Substitutions in an antibody Fv modelled against acetylornithine aminotransferase

The target was acetylornithine aminotransferase from Candidatus Methanoperedens sp., possibly just one domain of it: MGAIAARSGLSFGRGQHASTFGGGPLACAAALASIQAIKEEKLLERSKKMGAYFMEKLSGMKRDDVVDVRGKALMIGVEIKYPCGKFVDFAREHGVLVNCTSDSVLRLVPPLVITKEQIDTVVDVLEQA

The starting Fv, numbered sequentially along each chain, was: VH: QVQLQESGPGLVKPSETLSLTCTVSGSDVDEYSWHWVRQPPGKGLEGLGVIYSYDGTNYNSALMSRVTISKDNSKSQVSLKMSSLTAADTAVYYCARIHLRRYMDVWGQGTTVTVSS VL: DIQMTQSPSSLSASLGDRVTISCSASQGISSKLNWYQQKPDGTVKLLIYYASSLQSGVPSRFSGSGSGTDYTLTISSLQPEDIATYYCQQTYSDLWTFGGGTKLEIK

Computed backbone of the complex, before any changes:
Amino acid sequence: MGAIAARSGLSFGRGQHASTFGGGPLACAAALASIQAIKEEKLLERSKKMGAYFMEKLSGMKRDDVVDVRGKALMIGVEIKYPCGKFVDFAREHGVLVNCTSDSVLRLVPPLVITKEQIDTVVDVLEQA
Amino acid sequence: QVQLQESGPGLVKPSETLSLTCTVSGSDVDEYSWHWVRQPPGKGLEGLGVIYSYDGTNYNSALMSRVTISKDNSKSQVSLKMSSLTAADTAVYYCARIHLRRYMDVWGQGTTVTVSS
Amino acid sequence: DIQMTQSPSSLSASLGDRVTISCSASQGISSKLNWYQQKPDGTVKLLIYYASSLQSGVPSRFSGSGSGTDYTLTISSLQPEDIATYYCQQTYSDLWTFGGGTKLEIK
């Protein structure tokens, strides 16, 4: 019986028995779309959790000049009291690339695969700037 | 519009485990961090620990072997468990929502827990 | 751990008085200091965050100042509803700690 959802995906991956389970092009396209949606949901959830971690670490920096930390998922802004050029220059000298927008806002758009260790490194660099 | 309500047993025996629940309305539990704080009779506020929106936890070092904080977004709940209770754990227990700038902007009303034989 | 020391532990003042409550940290905390008000019925609310920022809805008679290790909460003109215990809290370190509290009574 082809009632198992894993069977539609597994039948495609196993090849030999897909035709007996009604594995035509439409059924295969539906299985691929379902797998893709699951992957996108997991990546979205990861980016939300990593963004939250990043913003917590930025908010905890031992500095007096951070006005605000804001963002959604891995799109983060750090507003400081002064023009952010020195932060960009200092970060670059320490292997970290950040953008400065509106003179006083650091914009951070890290890759989706950023690790907590990499986040900690960025925060340590910005804290020292 | 955000409301926090602590619930649990009012009286618990020594050596048992305390279980408290903070029910949250008007706020998404996964989008904020949450603090548990207690106040023994006649004493000040003592932080027990934090559960972060990214699911990490940080506990008061004096209590970390006995304290667990968890959350369940589907039930809109933040929970505290504390094992090996003694009379010294008698207190009012509060939950609070943490704003990103690291302050508690919404507090529950508190629930009194008495540890007595 | 960062110890927070509040003084005085209690005080009585008259309506209209200017009241000052001190909070001292065992090390510099970079203005990562909050003030909370606990009413006699046990309800707690935030007054001041980041040493000097007034929370929305808090009367302007409340203000905060300080830097480094020494911080102050000021009530410019004491009102009857200000009967409460006031707590400072640092959030500089990973373990957030409160001061011992200052109980304020009105004569």

All structures and effects described here came from computer predictions, and none was confirmed by experiment.

The first design carried heavy-chain S53E in CDR-H2, where the serine's backbone formed a hydrogen bond with target K49. The substitution was predicted to be neutral, and the starting Fv remained the reference. Glutamate kept the bond and added packing against target A52. A main-chain bond can survive a change of side chain, and the extra contact apparently brought no net gain.

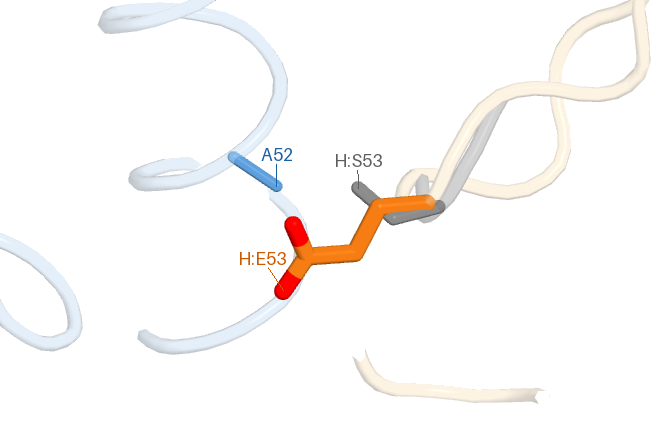
Heavy-chain S53E beside target A52, with the old side chain in gray, the new one in orange and the target in blue. These views use one predicted model apiece and draw its polar contacts as dashes; a bond that most other predictions lack is treated as absent in the text.

The next design combined heavy-chain I98V in CDR-H3 with light-chain W96Y in CDR-L3. Neither original residue had a consistent contact with the target. The pair was predicted to improve binding, and this became the reference. Valine still made no steady contact and tyrosine only grazed target E56, while heavy-chain D55 gained packing against target K49. The smaller side chains may have let the loops settle differently, but neither substitution could be credited alone.

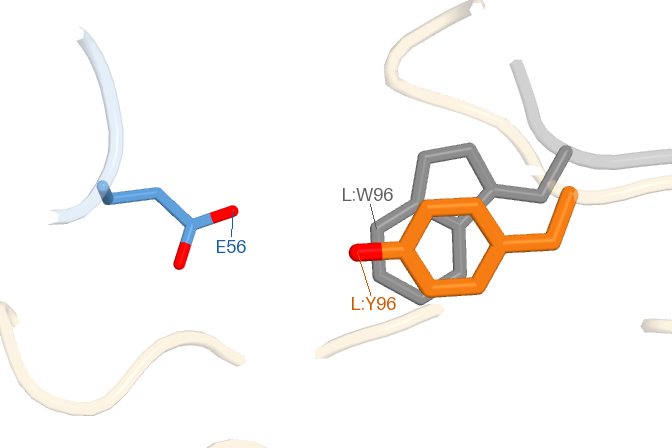
Light-chain W96Y with target E56.

Heavy-chain D30R was then paired with light-chain Y96N. The CDR-H1 aspartate formed a salt bridge with target K49 and lay near the like-charged target E45, while the tyrosine brushed target E56. This design scored far below the reference and was dropped. No reliable binding geometry emerged. Replacing a salt bridge with a positive charge facing lysine was a plausible cause, although the light-chain substitution could have contributed.

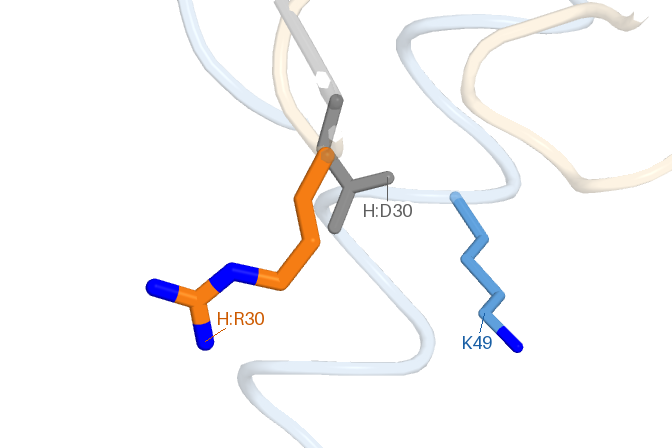
Heavy-chain D30R with target K49.

Another design joined heavy-chain L100N to light-chain D94N. The CDR-H3 leucine packed against target M55, S59 and V69, and its backbone hydrogen-bonded to S59; the CDR-L3 aspartate had only a marginal contact with target K57. The combination was predicted to be severely damaging and was not kept. The model could not place the Fv with confidence. A polar amide probably suited the patch formed by methionine and valine poorly, though its effect was not separated from that of D94N.

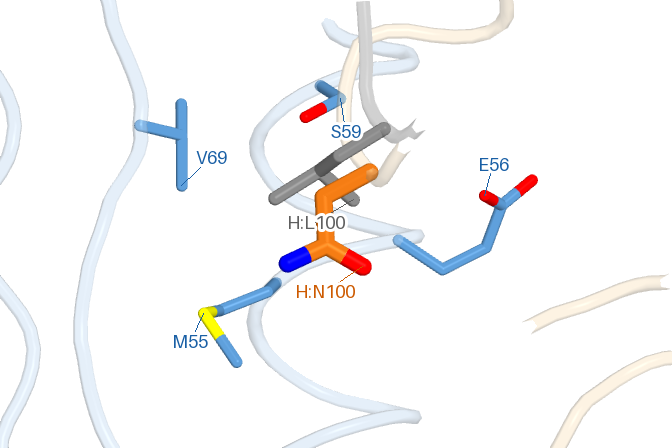
Heavy-chain L100N with target M55, E56, S59 and V69.

Heavy-chain Y52H and L100F were tested together. The CDR-H2 tyrosine lay against target E56, and the leucine bridged helical M55 and S59 and strand residue V69 of the target. The result was expected to be a weaker binder, so the reference stood. Histidine scarcely reached E56, while phenylalanine packed on target A52, M55 and E56, keeping the backbone bond to S59 but losing V69. The whole Fv shifted. Heavy-chain S33 and S53 gained hydrogen bonds to E56, but CDR-H2 lost contacts with K49 and A52, and heavy-chain D28 approached the like-charged target E45. The displacement probably cost more than the new bonds returned, and either substitution could have caused it.

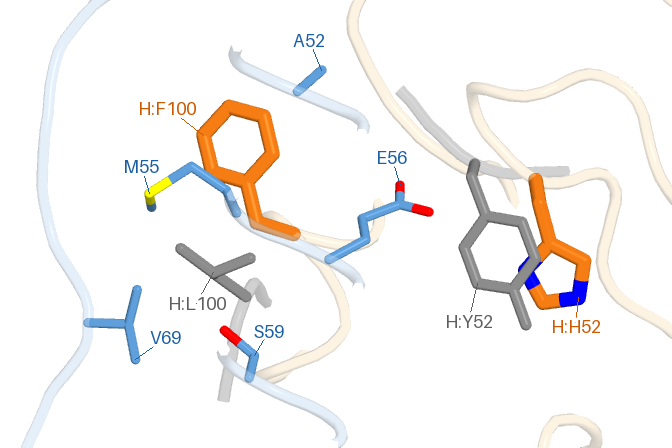
Heavy-chain L100F and Y52H with target A52, M55, E56, S59 and V69.

Heavy-chain R102P replaced a CDR-H3 arginine that formed a salt bridge with target E56. It was predicted to impair binding and was set aside. Proline had no lasting target contact, and nearby heavy-chain L100 lost its backbone bond to target S59 while gaining packing on E56. The loss of the charge pair likely mattered, and proline's constrained backbone may also have reshaped the loop.

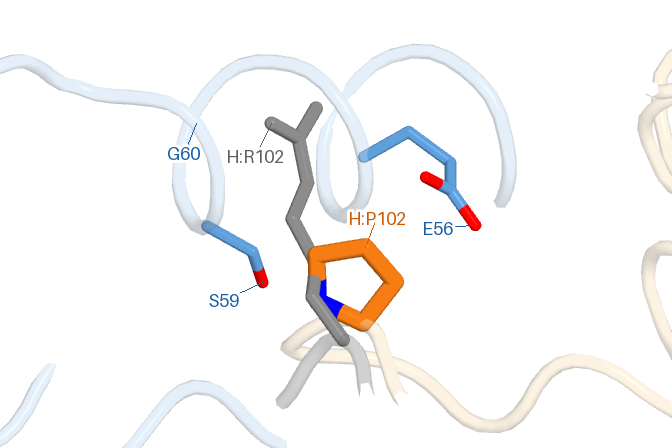
Heavy-chain R102P with target E56, S59 and G60.

Light-chain Y96Q revisited the tyrosine that lightly touched target E56. The substitution was predicted to be tolerated, with no clear gain, and tyrosine stayed. Glutamine made no steady contact, suggesting that neither the ring nor its glancing contact was needed. That cast some further suspicion on D30R in the earlier pair, although asparagine need not behave like glutamine.

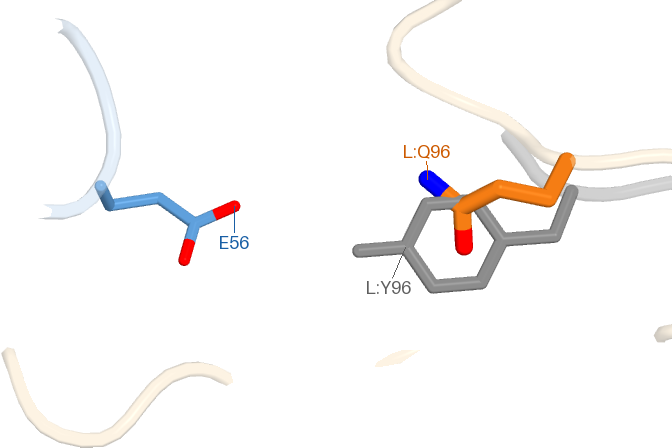
Light-chain Y96Q with target E56.

Heavy-chain L100N was next combined with light-chain K32Y. The leucine sat against target M55, S59 and V69, and the CDR-L1 lysine hydrogen-bonded to the backbone of target S59 and M61. The pair was predicted to be strongly deleterious and was discarded. No dependable arrangement of the complex was found. Both designs containing L100N had now ended this way, which pointed toward the leucine without isolating it. Tyrosine may also have been a poor replacement for a flexible, charged donor at the end of a target helix.

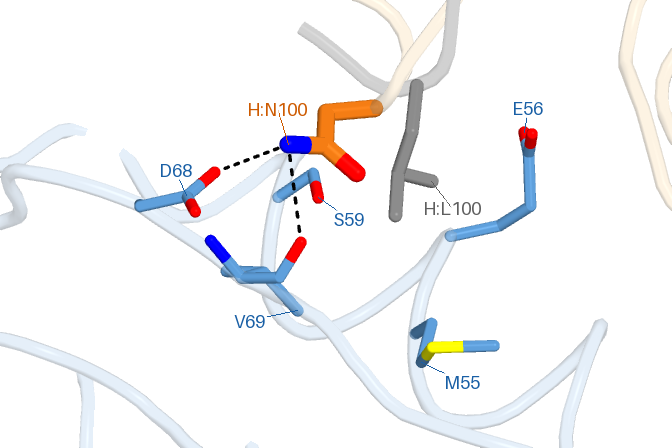
Heavy-chain L100N with target M55, E56, S59, D68 and V69.

Light-chain S30I altered a CDR-L1 serine that only skimmed R63 and D64 in a target loop. The substitution was predicted to be beneficial, and the design became the reference. Isoleucine packed against target K62 and R63, and light-chain K32 gained a hydrogen bond to the R63 backbone. Lysine and arginine have long aliphatic stems beneath their charged tips, which probably offered a surface that isoleucine could cover better than serine.

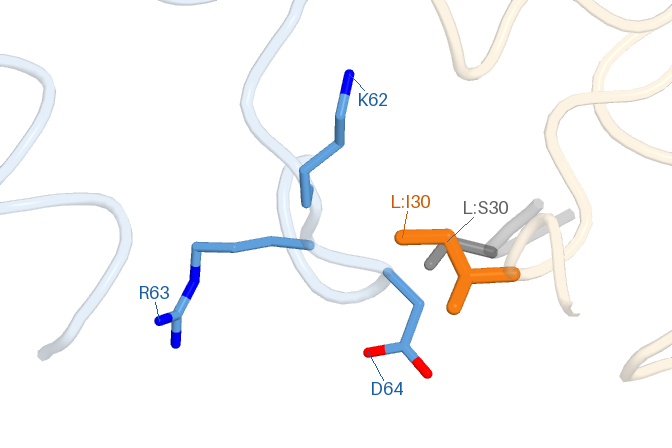
Light-chain S30I with target K62, R63 and D64.

Heavy-chain S33F changed a CDR-H1 serine in faint contact with target E56. This design was expected to be a much weaker binder and was not carried forward. Its position on the target could not be predicted with confidence. With heavy-chain Y52, Y54 and R102 already gathered around E56, there was probably no room for a phenyl ring.

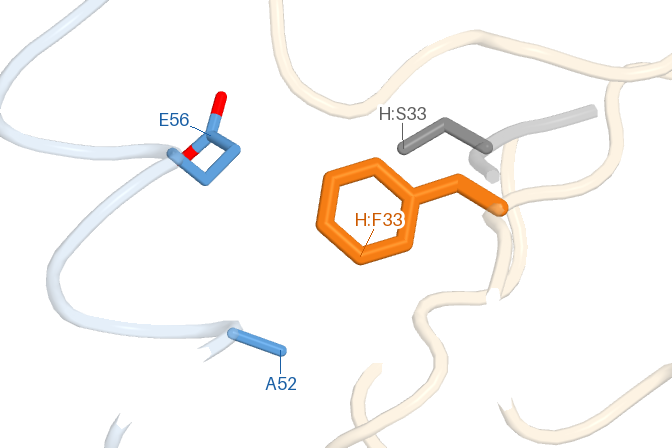
Heavy-chain S33F with target A52 and E56.

Heavy-chain S53A returned to the serine whose backbone bonded to target K49. It scored above the reference and took its place. Alanine preserved that bond and added no contact, while light-chain K32 lost its bond to the target R63 backbone. The contacts did not explain the gain. Together with the neutral glutamate result, it suggested that the serine hydroxyl was dispensable.

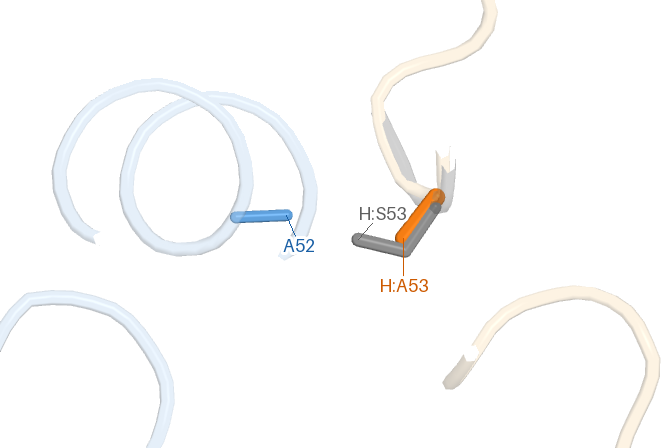
Heavy-chain S53A with target A52.

Light-chain Y50R replaced a CDR-L2 tyrosine that made only slight contact with target R63 and V66. The predicted effect was neutral, leaving the reference unchanged. Arginine hydrogen-bonded to the backbone of target V67, and light-chain K32 regained its bond to R63. These bonds may merely have offset the cost of ordering and desolvating a long, charged side chain.

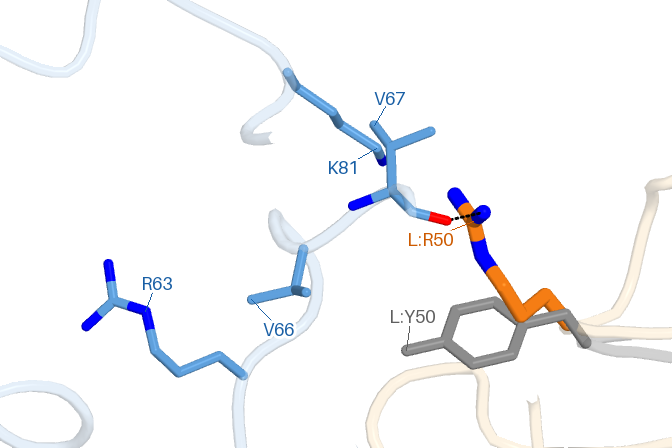
Light-chain Y50R with target R63, V66, V67 and K81.

Heavy-chain Y54S changed the CDR-H2 tyrosine that rested on A52, Y53 and E56 of the target helix. It was predicted to impair binding greatly, and tyrosine was retained. Serine still contacted A52 and Y53 and exchanged packing on E56 for a hydrogen bond. The partners were the same, but so small a side chain presumably buried much less of the helix face than the ring had.

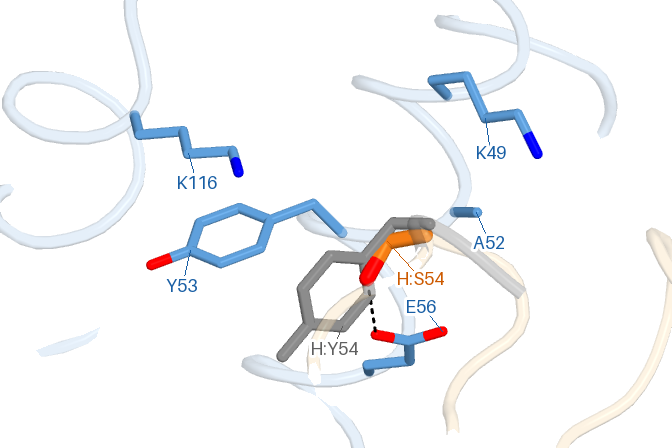
Heavy-chain Y54S with target K49, A52, Y53, E56 and K116.

Heavy-chain G56A added a methyl group to a CDR-H2 position with no consistent target contact. The substitution was predicted to be deleterious, and the reference stood. Alanine made no steady contact either, so the cause was not evident at the interface. Glycine may have allowed a backbone turn that positioned heavy-chain Y54 and D55.

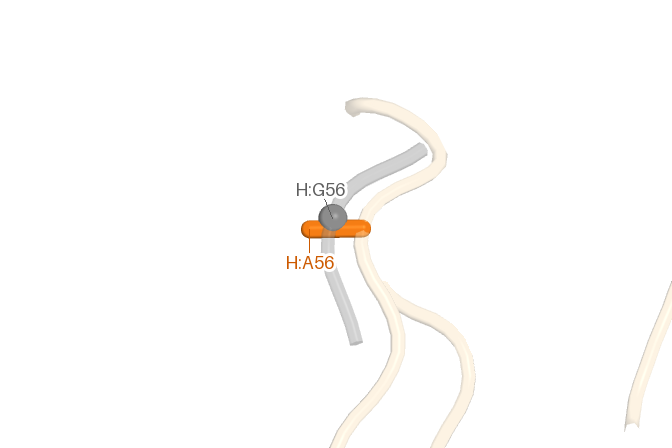
Heavy-chain G56A, with no target residue close enough to be drawn.

The best design overall carried heavy-chain S53A and I98V with light-chain S30I and W96Y. It had a confidently modelled interface and was expected to be a much stronger binder than the starting Fv.

Its sequence was: VH: QVQLQESGPGLVKPSETLSLTCTVSGSDVDEYSWHWVRQPPGKGLEGLGVIYAYDGTNYNSALMSRVTISKDNSKSQVSLKMSSLTAADTAVYYCARVHLRRYMDVWGQGTTVTVSS VL: DIQMTQSPSSLSASLGDRVTISCSASQGIISKLNWYQQKPDGTVKLLIYYASSLQSGVPSRFSGSGSGTDYTLTISSLQPEDIATYYCQQTYSDLYTFGGGTKLEIK

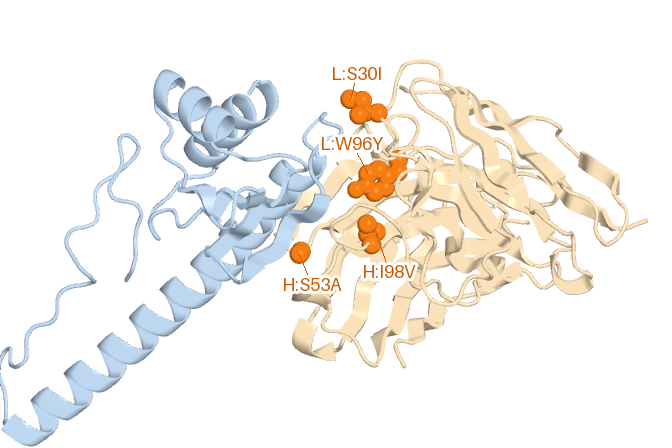
The whole final complex, with the target in pale blue, the binder in pale orange and the side chains that differ from the start as orange spheres.

Taken together, the predictions favored a binder that covered the target helix from K49 to G60 and reached the following loop and strand. Along the helix, they favored the large aromatic heavy-chain Y54 over target A52, Y53 and E56, and the positive heavy-chain R102 opposite E56. Hydrophobic heavy-chain L100 on target M55 and V69, heavy-chain Y52 on E56, acidic heavy-chain D30 near K49 and light-chain K32 donating to the target backbone also appeared worth keeping, although each was changed only in combination. At the target loop, aliphatic light-chain I30 was preferred to serine. The salt bridges from heavy-chain D55 to target K49 and from heavy-chain R101 to target D68 persisted but were never tested, as was true of light-chain Y92 packing on target K62.

The predictions also favored small heavy-chain residues in serine 33, alanine 53 and glycine 56. They argued against bulk at heavy-chain 33, proline at 102 and trading the ring at 54 for a small polar group, and less directly against a positive charge at heavy-chain 30 or a polar residue at 100. Additional hydrogen bonds alone did not reliably improve predicted binding.